User: The target is a DSBA-like thioredoxin domain-containing protein from Actinomycetes: MDPEQSLVIYADFGSPACLAASARADALVAAGVRVDWRAIEPDPRLPVGGVRMSAAEREALERELEVVAGLLVPGEELPRSVPAFRPNARGPVAGYAEAYGAGVADDVRRLLFSAYWSRGLDIGSTEVLRRLLAGPVLRGHATSVPLSDFGLAVSPSRGPITMDAFRRIRDWSARWRSLNAAPLPLLVVDGSLPVAGETALRRLEKEMNRAGATPQPALPDPGRYPLVPDPPALPWASANGGPWRHAYMVGA

The starting design is a 92-residue minibinder: DEERRYRKRQLLERFQVLKSAVKEIIREAEESKDISDKEREDFIEYLEFLEEQLERLLEEMDAFGDFSDEILREVRDILRQVRDEIRKLRRR

The two are predicted to dock like this:
């Protein structure tokens, strides 16, 4: 194991290969390897509200998942089916970038993949993101930084993403584009040429073997969670409720 | 009509958070006398992002049709402050 080695992974939450890479990243992190996960919006032209996939589109995504399933090692597992809906990636990238700043990047990465691939949730929805991410960010936010400083995905007031998250998203995207917008996952290892797609997955397996990492299922409880129920009344809409301070009510 | 009151409240809250973000970034930019060219461009790009958010908010508030002229003027005033700060940063 080489704990000084830094692995950088550029990835999309809607990609089967990136889902497998996420499991391998978890195994590597558990083995003490530093992994820097960077979220990418690969298709900025998707509608803000996402798209419902046709049967043909779902079949194509299922075939991609089957190809990736052929690259698994014992102990790894992927879901057998795909969601019916393709979310806009802007929201989950924004939520992940805020979580990165809050020090809970790995938890939120796992949560976003699980929400989409296991529960079929619209992770492009700010309402869904807020319900999913407030808890993890609160746990990482045991420091002095107010919840309002983590922006749209976490704040009950639906404020903009923070300047720091904005910078992260821009810088990650710019770097990925400078590497020819290679297929995702894109893996950058110190002293090696970048590798993409299936080759990136094979390289991650090699790194796991080097580190003695234990393979893990991509989704610990696939298909267990129901679809997001109708949202309850928002706690801050009628009172000073919620587990975080009311950003717009501070100083009132 | 409960949903209409809720939607109105959400729009007002969005404005208050956007206003707070604008005031904070302008203060940071004004206090940062010796910023690098990279830092200056970061401020400009983020202010342009906030400008777009305010423009969309103003369009939604206008379409909603139940906001006082005073509130809409306040949104436009914040939008003007953003635009002024972008111009100032570009001259530095």
């Amino acid at each position: 194991m080489d704990p000084e080695q830094s692995l950088v992974i550029y990835a999309d939450f809607g990609s089967p290969a990136c889902l497998a890479a996420s499991a391998r990243a978890d195994a590597l992190v558990a083995a003490g390897v530093r992994v820097d996960w960077r979220a990418i919006e690969p298709d900025p032209r998707l509608p803000v509200g996402g798209v419902r996939m046709s049967a043909a589109e779902r079949e194509a995504l299922e075939r991609e998942l089957e190809v990736v399933a052929g690259l698994l090692v014992p102990g790894e597992e992927l879901p057998r089916s795909v969601p019916a809906f393709r979310p806009n990636a802007r929201g989950p990238v924004a939520g992940y970038a805020e979580a990165y700043g809050a020090g809970v990047a790995d938890d939120v990465r796992r949560l976003l993949f699980s929400a989409y691939w296991s529960r079929g949730l619209d992770i492009g929805s700010t309402e869904v993101l807020r319900r999913l991410l407030a808890g993890p960010v609160l746990r990482g936010h045991a420091t002095s930084v107010p919840l309002s400083d983590f922006g749209l995905a976490v704040s009950p007031s639906r404020g903009p993403i923070t300047m720091d998250a904005f910078r992260r998203i821009r810088d990650w995207s710019a770097r990925w584009r400078s590497l020819n917008a290679a297929p995702l996952p894109l893996l950058v290892v110190d002293g090696s040429l970048p590798v993409a797609g299936e080759t990136a997955l094979r390289r991650l397996e090699k790194e796991m073997n080097r580190a003695g990492a234990t393979p893990q299922p991509a989704l610990p409880d696939p298909g267990r969670y129901p679809l997001v129920p109708d949202p309850p009344a928002l706690p801050w809409a009628s009172a000073n409720g919620g587990p975080w301070r009311h950003a717009y009510m501070v100083g009132a | 009509d409960e949903e209409r009151r809720y939607r109105k409240r959400q729009l007002l809250e969005r404005f208050q958070v956007l206003k707070s973000a604008v005031k904070e970034i302008i203060r940071e930019a004004e206090e940062s006398k010796d910023i690098s060219d990279k830092e200056r461009e970061d401020f400009i790009e983020y202010l342009e992002f906030l400008e777009e958010q305010l423009e969309r908010l103003l369009e939604e508030m206008d379409a909603f049709g139940d906001f006082s002229d005073e509130i809409l003027r306040e949104v436009r005033d914040i939008l003007r402050q953003v635009r002024d700060e972008i111009r100032k940063l570009r001259r530095r």

Where do they meet?

Expert: Binder helices 1 and 2 cover the target's Ser157–Thr162 loop and the adjoining helix bearing Met163, Phe166, Arg167 and Arg170. Every structure and outcome here is computed, not measured. Each mutant is compared with the parent, the best design so far.

User: Binder Val17 touches target Ser157 and Gly159, Ala21 grazes Pro160, Lys38 sits near Arg170, and Glu45 meets Phe166 and salt-bridges Arg170. Rate V17M, A21L, K38Y and E45W together: helps, hurts, or neutral?

Expert: Hurts, in the prediction. The binder docks differently, with Met17 on target Leu152, Tyr38 on Pro44 and Arg177, and Trp45 on Arg90 and Ile161. Added bulk and the lost salt bridge may both contribute.

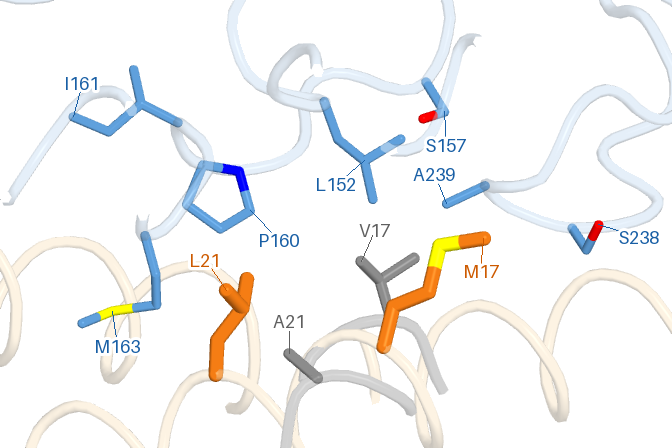
V17M and A21L near target Leu152, Ser157 and Pro160, with old side chains gray, new ones orange and target residues blue. Dashes in these pictures mark polar contacts in a single prediction; only those that persist from model to model count as bonds in the text.

User: Binder Gln10 brushes target Arg158, while Gln16 has no lasting contact. Could Q10E with Q16V give a tighter hold?

Expert: Yes, a tighter predicted hold, making this the parent. The pose shifts, Glu10 has no steady partner and Val16 just reaches target Trp236. These contacts hardly explain the gain.

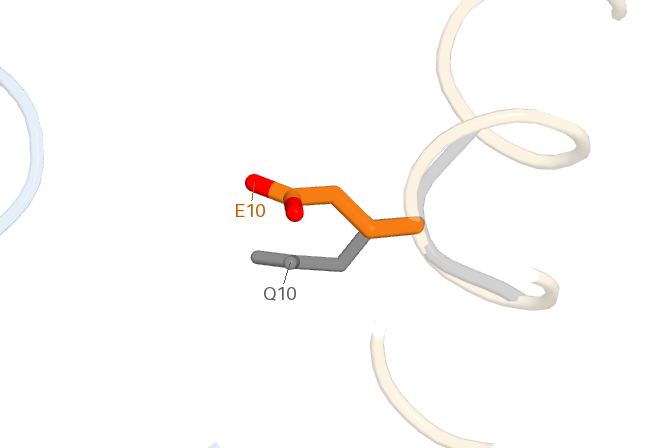
Q10E, with the old binder overlaid on the new pose and no target residue close enough to draw.

User: Binder Glu13 skims target Arg158, Ala233 and Ala247. Asp42 pairs with Arg167 and Arg170, Glu45 with Arg170, and Phe49 lies against Pro160, Ile161 and Phe166. Do E13R, D42N, E45I and F49Y leave affinity intact?

Expert: No, predicted affinity probably drops. Asn42 hydrogen-bonds to target Arg170, Tyr49 to the Ile161 backbone, and Arg13 and Ile45 touch Ser157 and Phe166, respectively. New salt bridges elsewhere may not repay those lost.

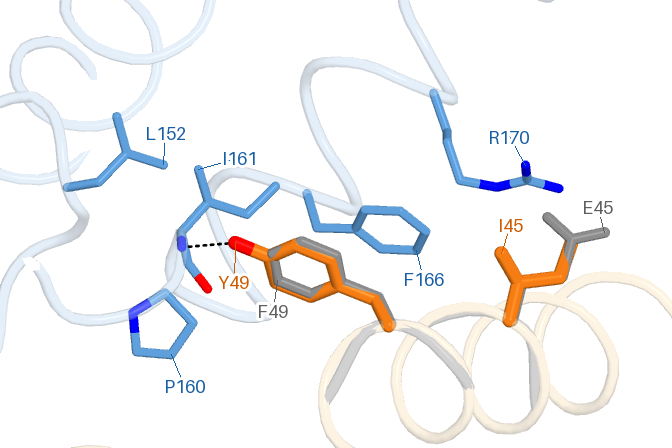
F49Y and E45I near target Ile161, Phe166 and Arg170, with the old binder overlaid on the new pose.

User: Binder Lys19 has no steady partner, and Phe49 sits as before. How do K19I and F49Y rate?

Expert: Neutral in the model, so the parent stays. Tyr49 adds a hydrogen bond to the target's Ile161 backbone, but binder Val17 and Ala21 lose loop contacts, perhaps offsetting it. Ile19 finds no partner.

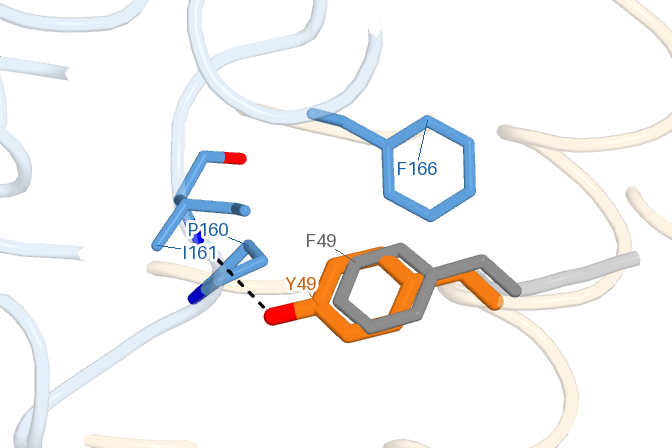
F49Y beside target Pro160, Ile161 and Phe166.

User: Binder Leu12 makes no lasting contact, and Leu50 rests on target Pro160. Could L12A with L50N tighten the hold?

Expert: No, the modelled hold is looser. The pose changes and neither new residue engages the target. Polar asparagine is probably a poor match for the proline ring.

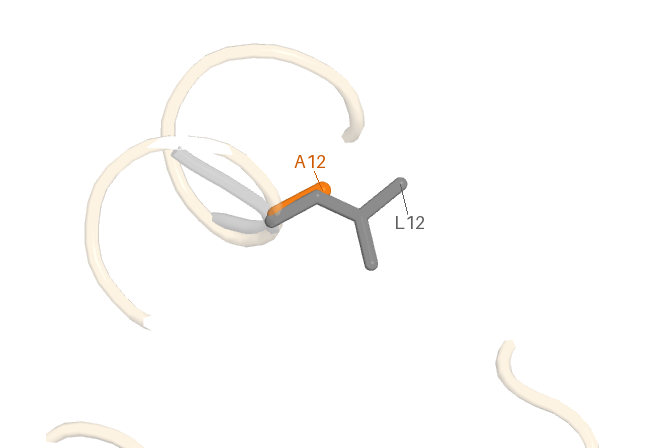
L12A, with the old binder overlaid on the new pose and no target residue within drawing range.

User: Binder Glu45 pairs with target Arg170, while Tyr46 bonds to the Ile161 backbone and covers Thr162, Met163 and Phe166. Does affinity survive E45R with Y46N?

Expert: No, predicted affinity falls sharply, and no reliable binding arrangement emerges. Arg45 would face a like charge, and Asn46 would give up the aromatic packing. Either could be responsible.

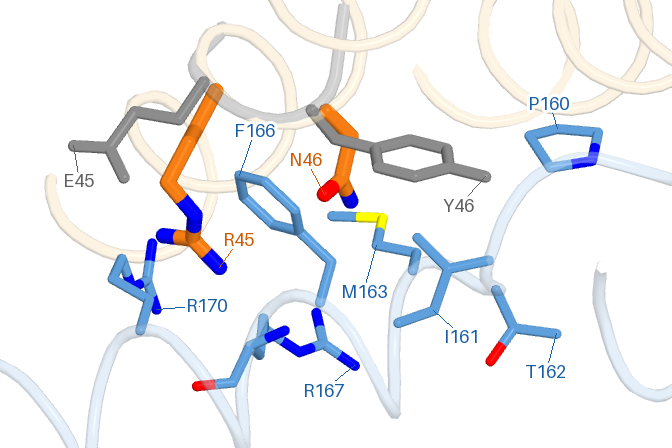
Y46N and E45R overlaid on the earlier pose, near target Ile161, Met163, Phe166 and Arg170.

User: Binder Arg9 touches target Ala247, and Leu50 touches Pro160. What is the rating for R9E with L50V?

Expert: It hurts badly in the prediction. Both contacts vanish as the pose shifts. Valine may be too short and less suited to a helix, though the charge reversal could also matter.

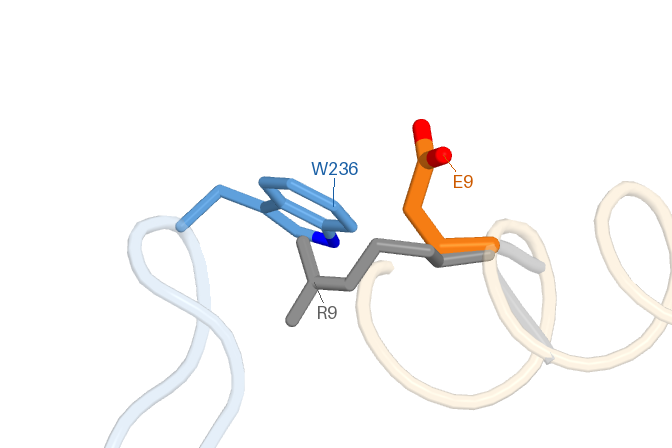
R9E near target Trp236, with the old binder overlaid on the new pose.

User: Binder Glu45 meets target Phe166 and Arg170, and Leu50 meets Pro160. Could E45I with L50I strengthen the grip?

Expert: No, the computed grip is much looser. The isoleucines touch the same target residues, but the salt bridge is gone. Hydrophobic contact alone apparently cannot replace the original charge and shape.

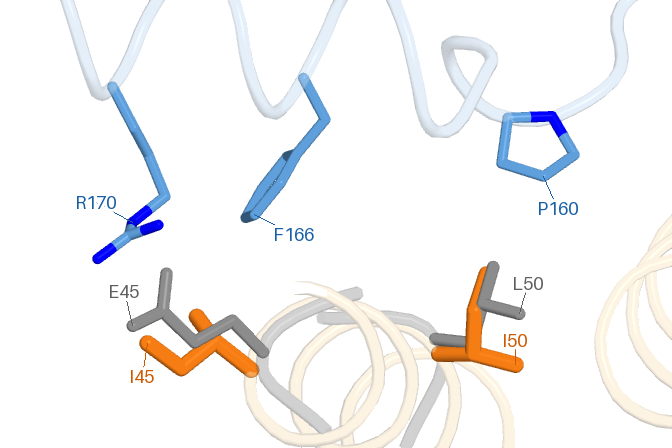
E45I and L50I beside target Pro160, Phe166 and Arg170.

User: Binder Leu12 is unengaged, Glu13 grazes the target, Asp42 bridges target Arg167 and Arg170, and Phe43 contacts Met163. Is affinity intact after L12V, E13K, D42Q and F43L?

Expert: No, expected affinity drops steeply, and the model cannot place the binder with confidence. Losing the acid and aromatic ring on helix 2 is a plausible cause, but neither is isolated.

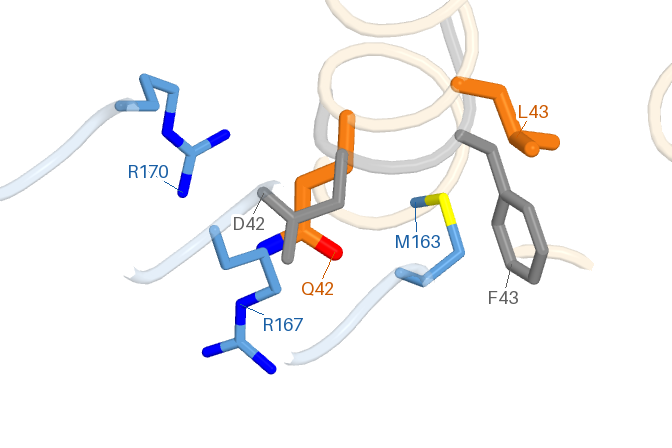
D42Q and F43L with target Met163, Arg167 and Arg170.

User: Binder Lys19 and Ser20 lack partners, Ala21 touches target Pro160, and Phe49 covers Pro160, Ile161 and Phe166. Rate K19I, S20I, A21Y and F49Y.

Expert: Helps, by prediction, and this becomes the parent. Ile19 reaches target Met249, and Ile20 reaches Pro146 and Tyr248. Tyr21 hydrogen-bonds to Ser144 and spreads over Pro146 and Pro160–Thr162, while Tyr49 bonds to the Ile161 backbone. Since K19I with F49Y was neutral, the gain likely needs S20I, A21Y or both, which extend the packing.

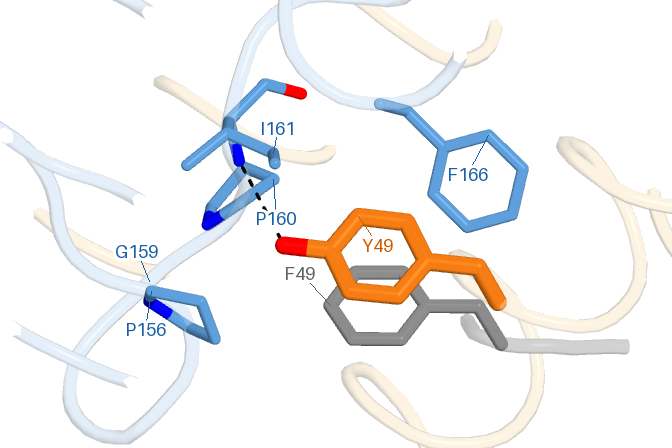
F49Y among target Gly159, Pro160, Ile161 and Phe166.

User: Binder Leu18 contacts target Pro160, while Glu74 on helix 3 pairs with Arg245 and touches Met249. Could L18A with E74T tighten the hold?

Expert: Yes, the modelled hold tightens, and both mutations carry forward. Ala18 only brushes target Pro160, and Thr74 settles against Trp244 and Tyr248. Binder Glu70 also gains Trp244. Smaller side chains may let the helices seat better.

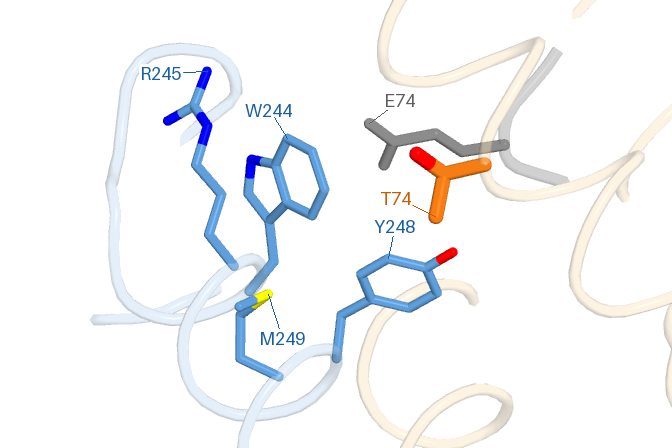
E74T near target Trp244, Arg245, Tyr248 and Met249.

User: Binder Glu13 now touches target Leu234, and Val16 touches Trp236 and Trp244. Do E13R and V16T preserve affinity?

Expert: Yes, predicted affinity is about the same, so the parent stays. Thr16, shaped like valine, keeps both tryptophans. Arg13 approaches target Arg130, a repulsion perhaps balanced by binder Tyr6 and Glu10 bonding to that arginine.

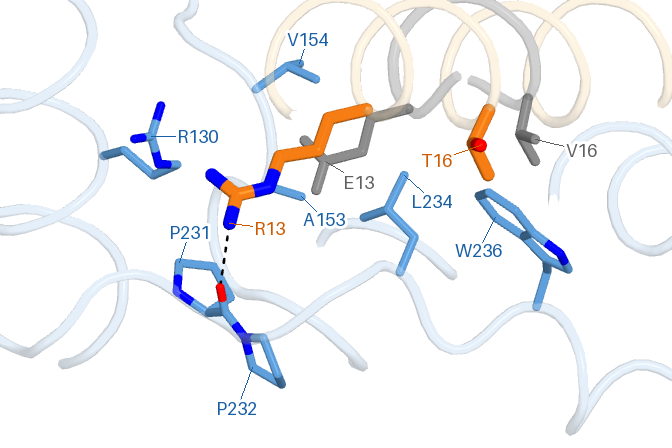
E13R and V16T near target Arg130, Leu234 and Trp236.

User: Binder Lys23 bonds to the target's Tyr248 backbone and touches Gly251, while Gln53 touches Pro160. Do K23D and Q53M help, hurt, or neither?

Expert: Neither, in the prediction, and they are not kept. Asp23 loses contact, while Met53 covers target Gly159 and Pro160, possibly compensating.

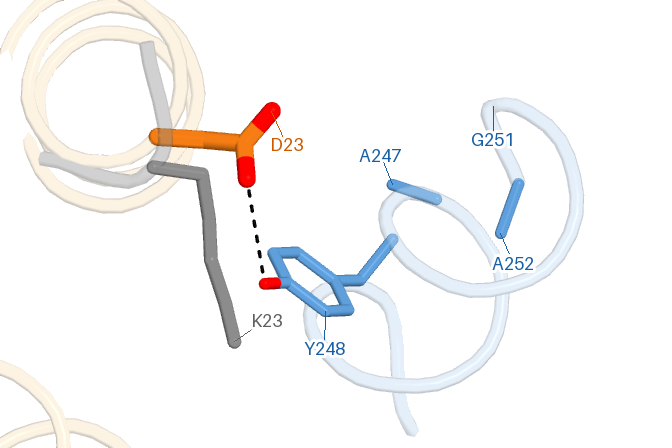
K23D near target Tyr248 and Gly251.

User: Binder Arg9 touches target Ala233, Ala18 skims Pro160, Ile20 meets Pro146, and Glu70 lies on Trp244 and pairs with Arg245. Could R9F, A18I, I20E and E70M give a firmer hold?

Expert: No, a far looser one is predicted. Ile18 presses on target Pro160, but the other three disengage. Losing both hydrophobic packing and a salt bridge probably contributes.

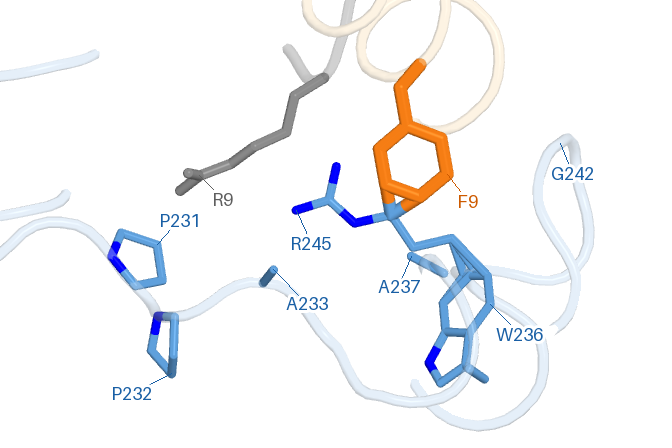
R9F near target Ala233, Trp236 and Arg245.

User: Binder Phe15 rests on target Trp244, while Tyr49 covers Pro160, Ile161 and Phe166 and makes its backbone bond. Do F15Q and Y49L leave affinity intact?

Expert: No, computed affinity plunges, with no dependable pose. Removing an aromatic ring from each of two target patches may leave too little anchorage.

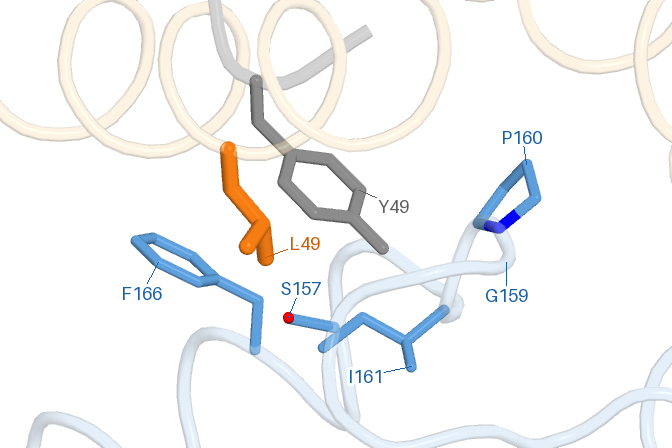
Y49L with target Pro160, Ile161 and Phe166.

User: Binder Glu45 pairs with target Arg170, and Glu70 with Arg245. Rate E45Y with E70L.

Expert: Hurts greatly, as modelled. Tyr45 still touches target Arg170, but Leu70 detaches. Both salt bridges disappear, the likeliest explanation.

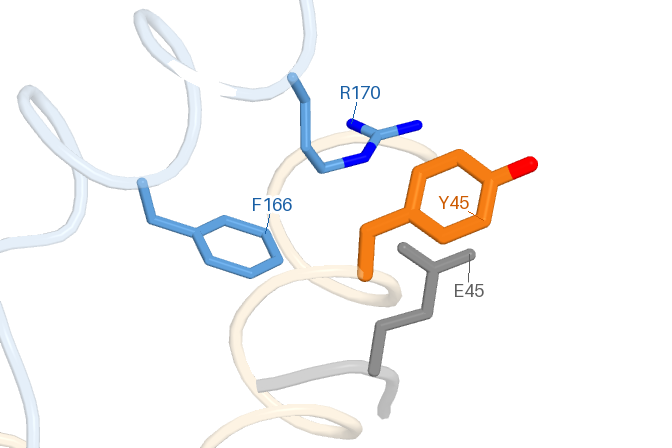
E45Y beside target Phe166 and Arg170.

User: Which design is best overall?

Expert: The one carrying Q10E, Q16V, L18A, K19I, S20I, A21Y, F49Y and E74T. It is predicted to bind far better than the start, with a confidently modelled interface: DEERRYRKRELLERFVVAIIYVKEIIREAEESKDISDKEREDFIEYLEYLEEQLERLLEEMDAFGDFSDEILRTVRDILRQVRDEIRKLRRR

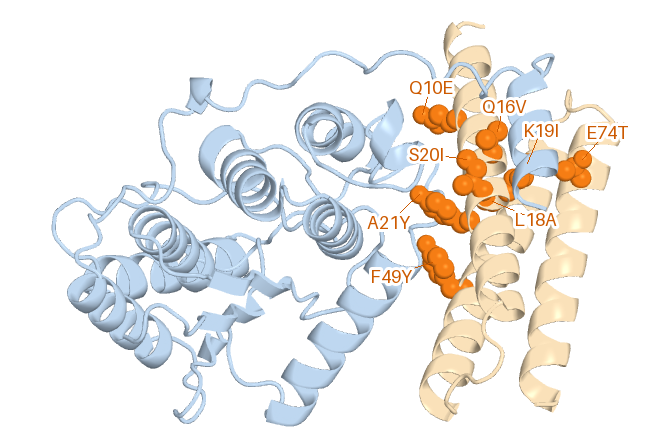
The final complex, target pale blue and binder pale orange, with side chains that differ from the start as orange spheres.

User: What does this target want from a binder?

Expert: The predictions favor covering two patches. Around target Pro160–Phe166, they favor binder aromatics at 21, 43, 46 and 49, plus Leu50, with Tyr46 and Tyr49 bonding to the backbone. Around target Trp236, Trp244 and Tyr248, they favor Phe15, Ile19, valine or threonine at 16, and compact Thr74. Ile20 suits target Pro146, and position 18 can stay small.

They also favor acids facing the target's arginines: binder Asp42 toward Arg167 and Arg170, Glu45 toward Arg170, and Glu70 toward Arg245. Binder positions 13, 23 and 53 look more tolerant. Avoid replacing those acids, stripping the aromatic rings or swapping Leu50, remembering that all these mutations come in combination, so individual roles are inferred.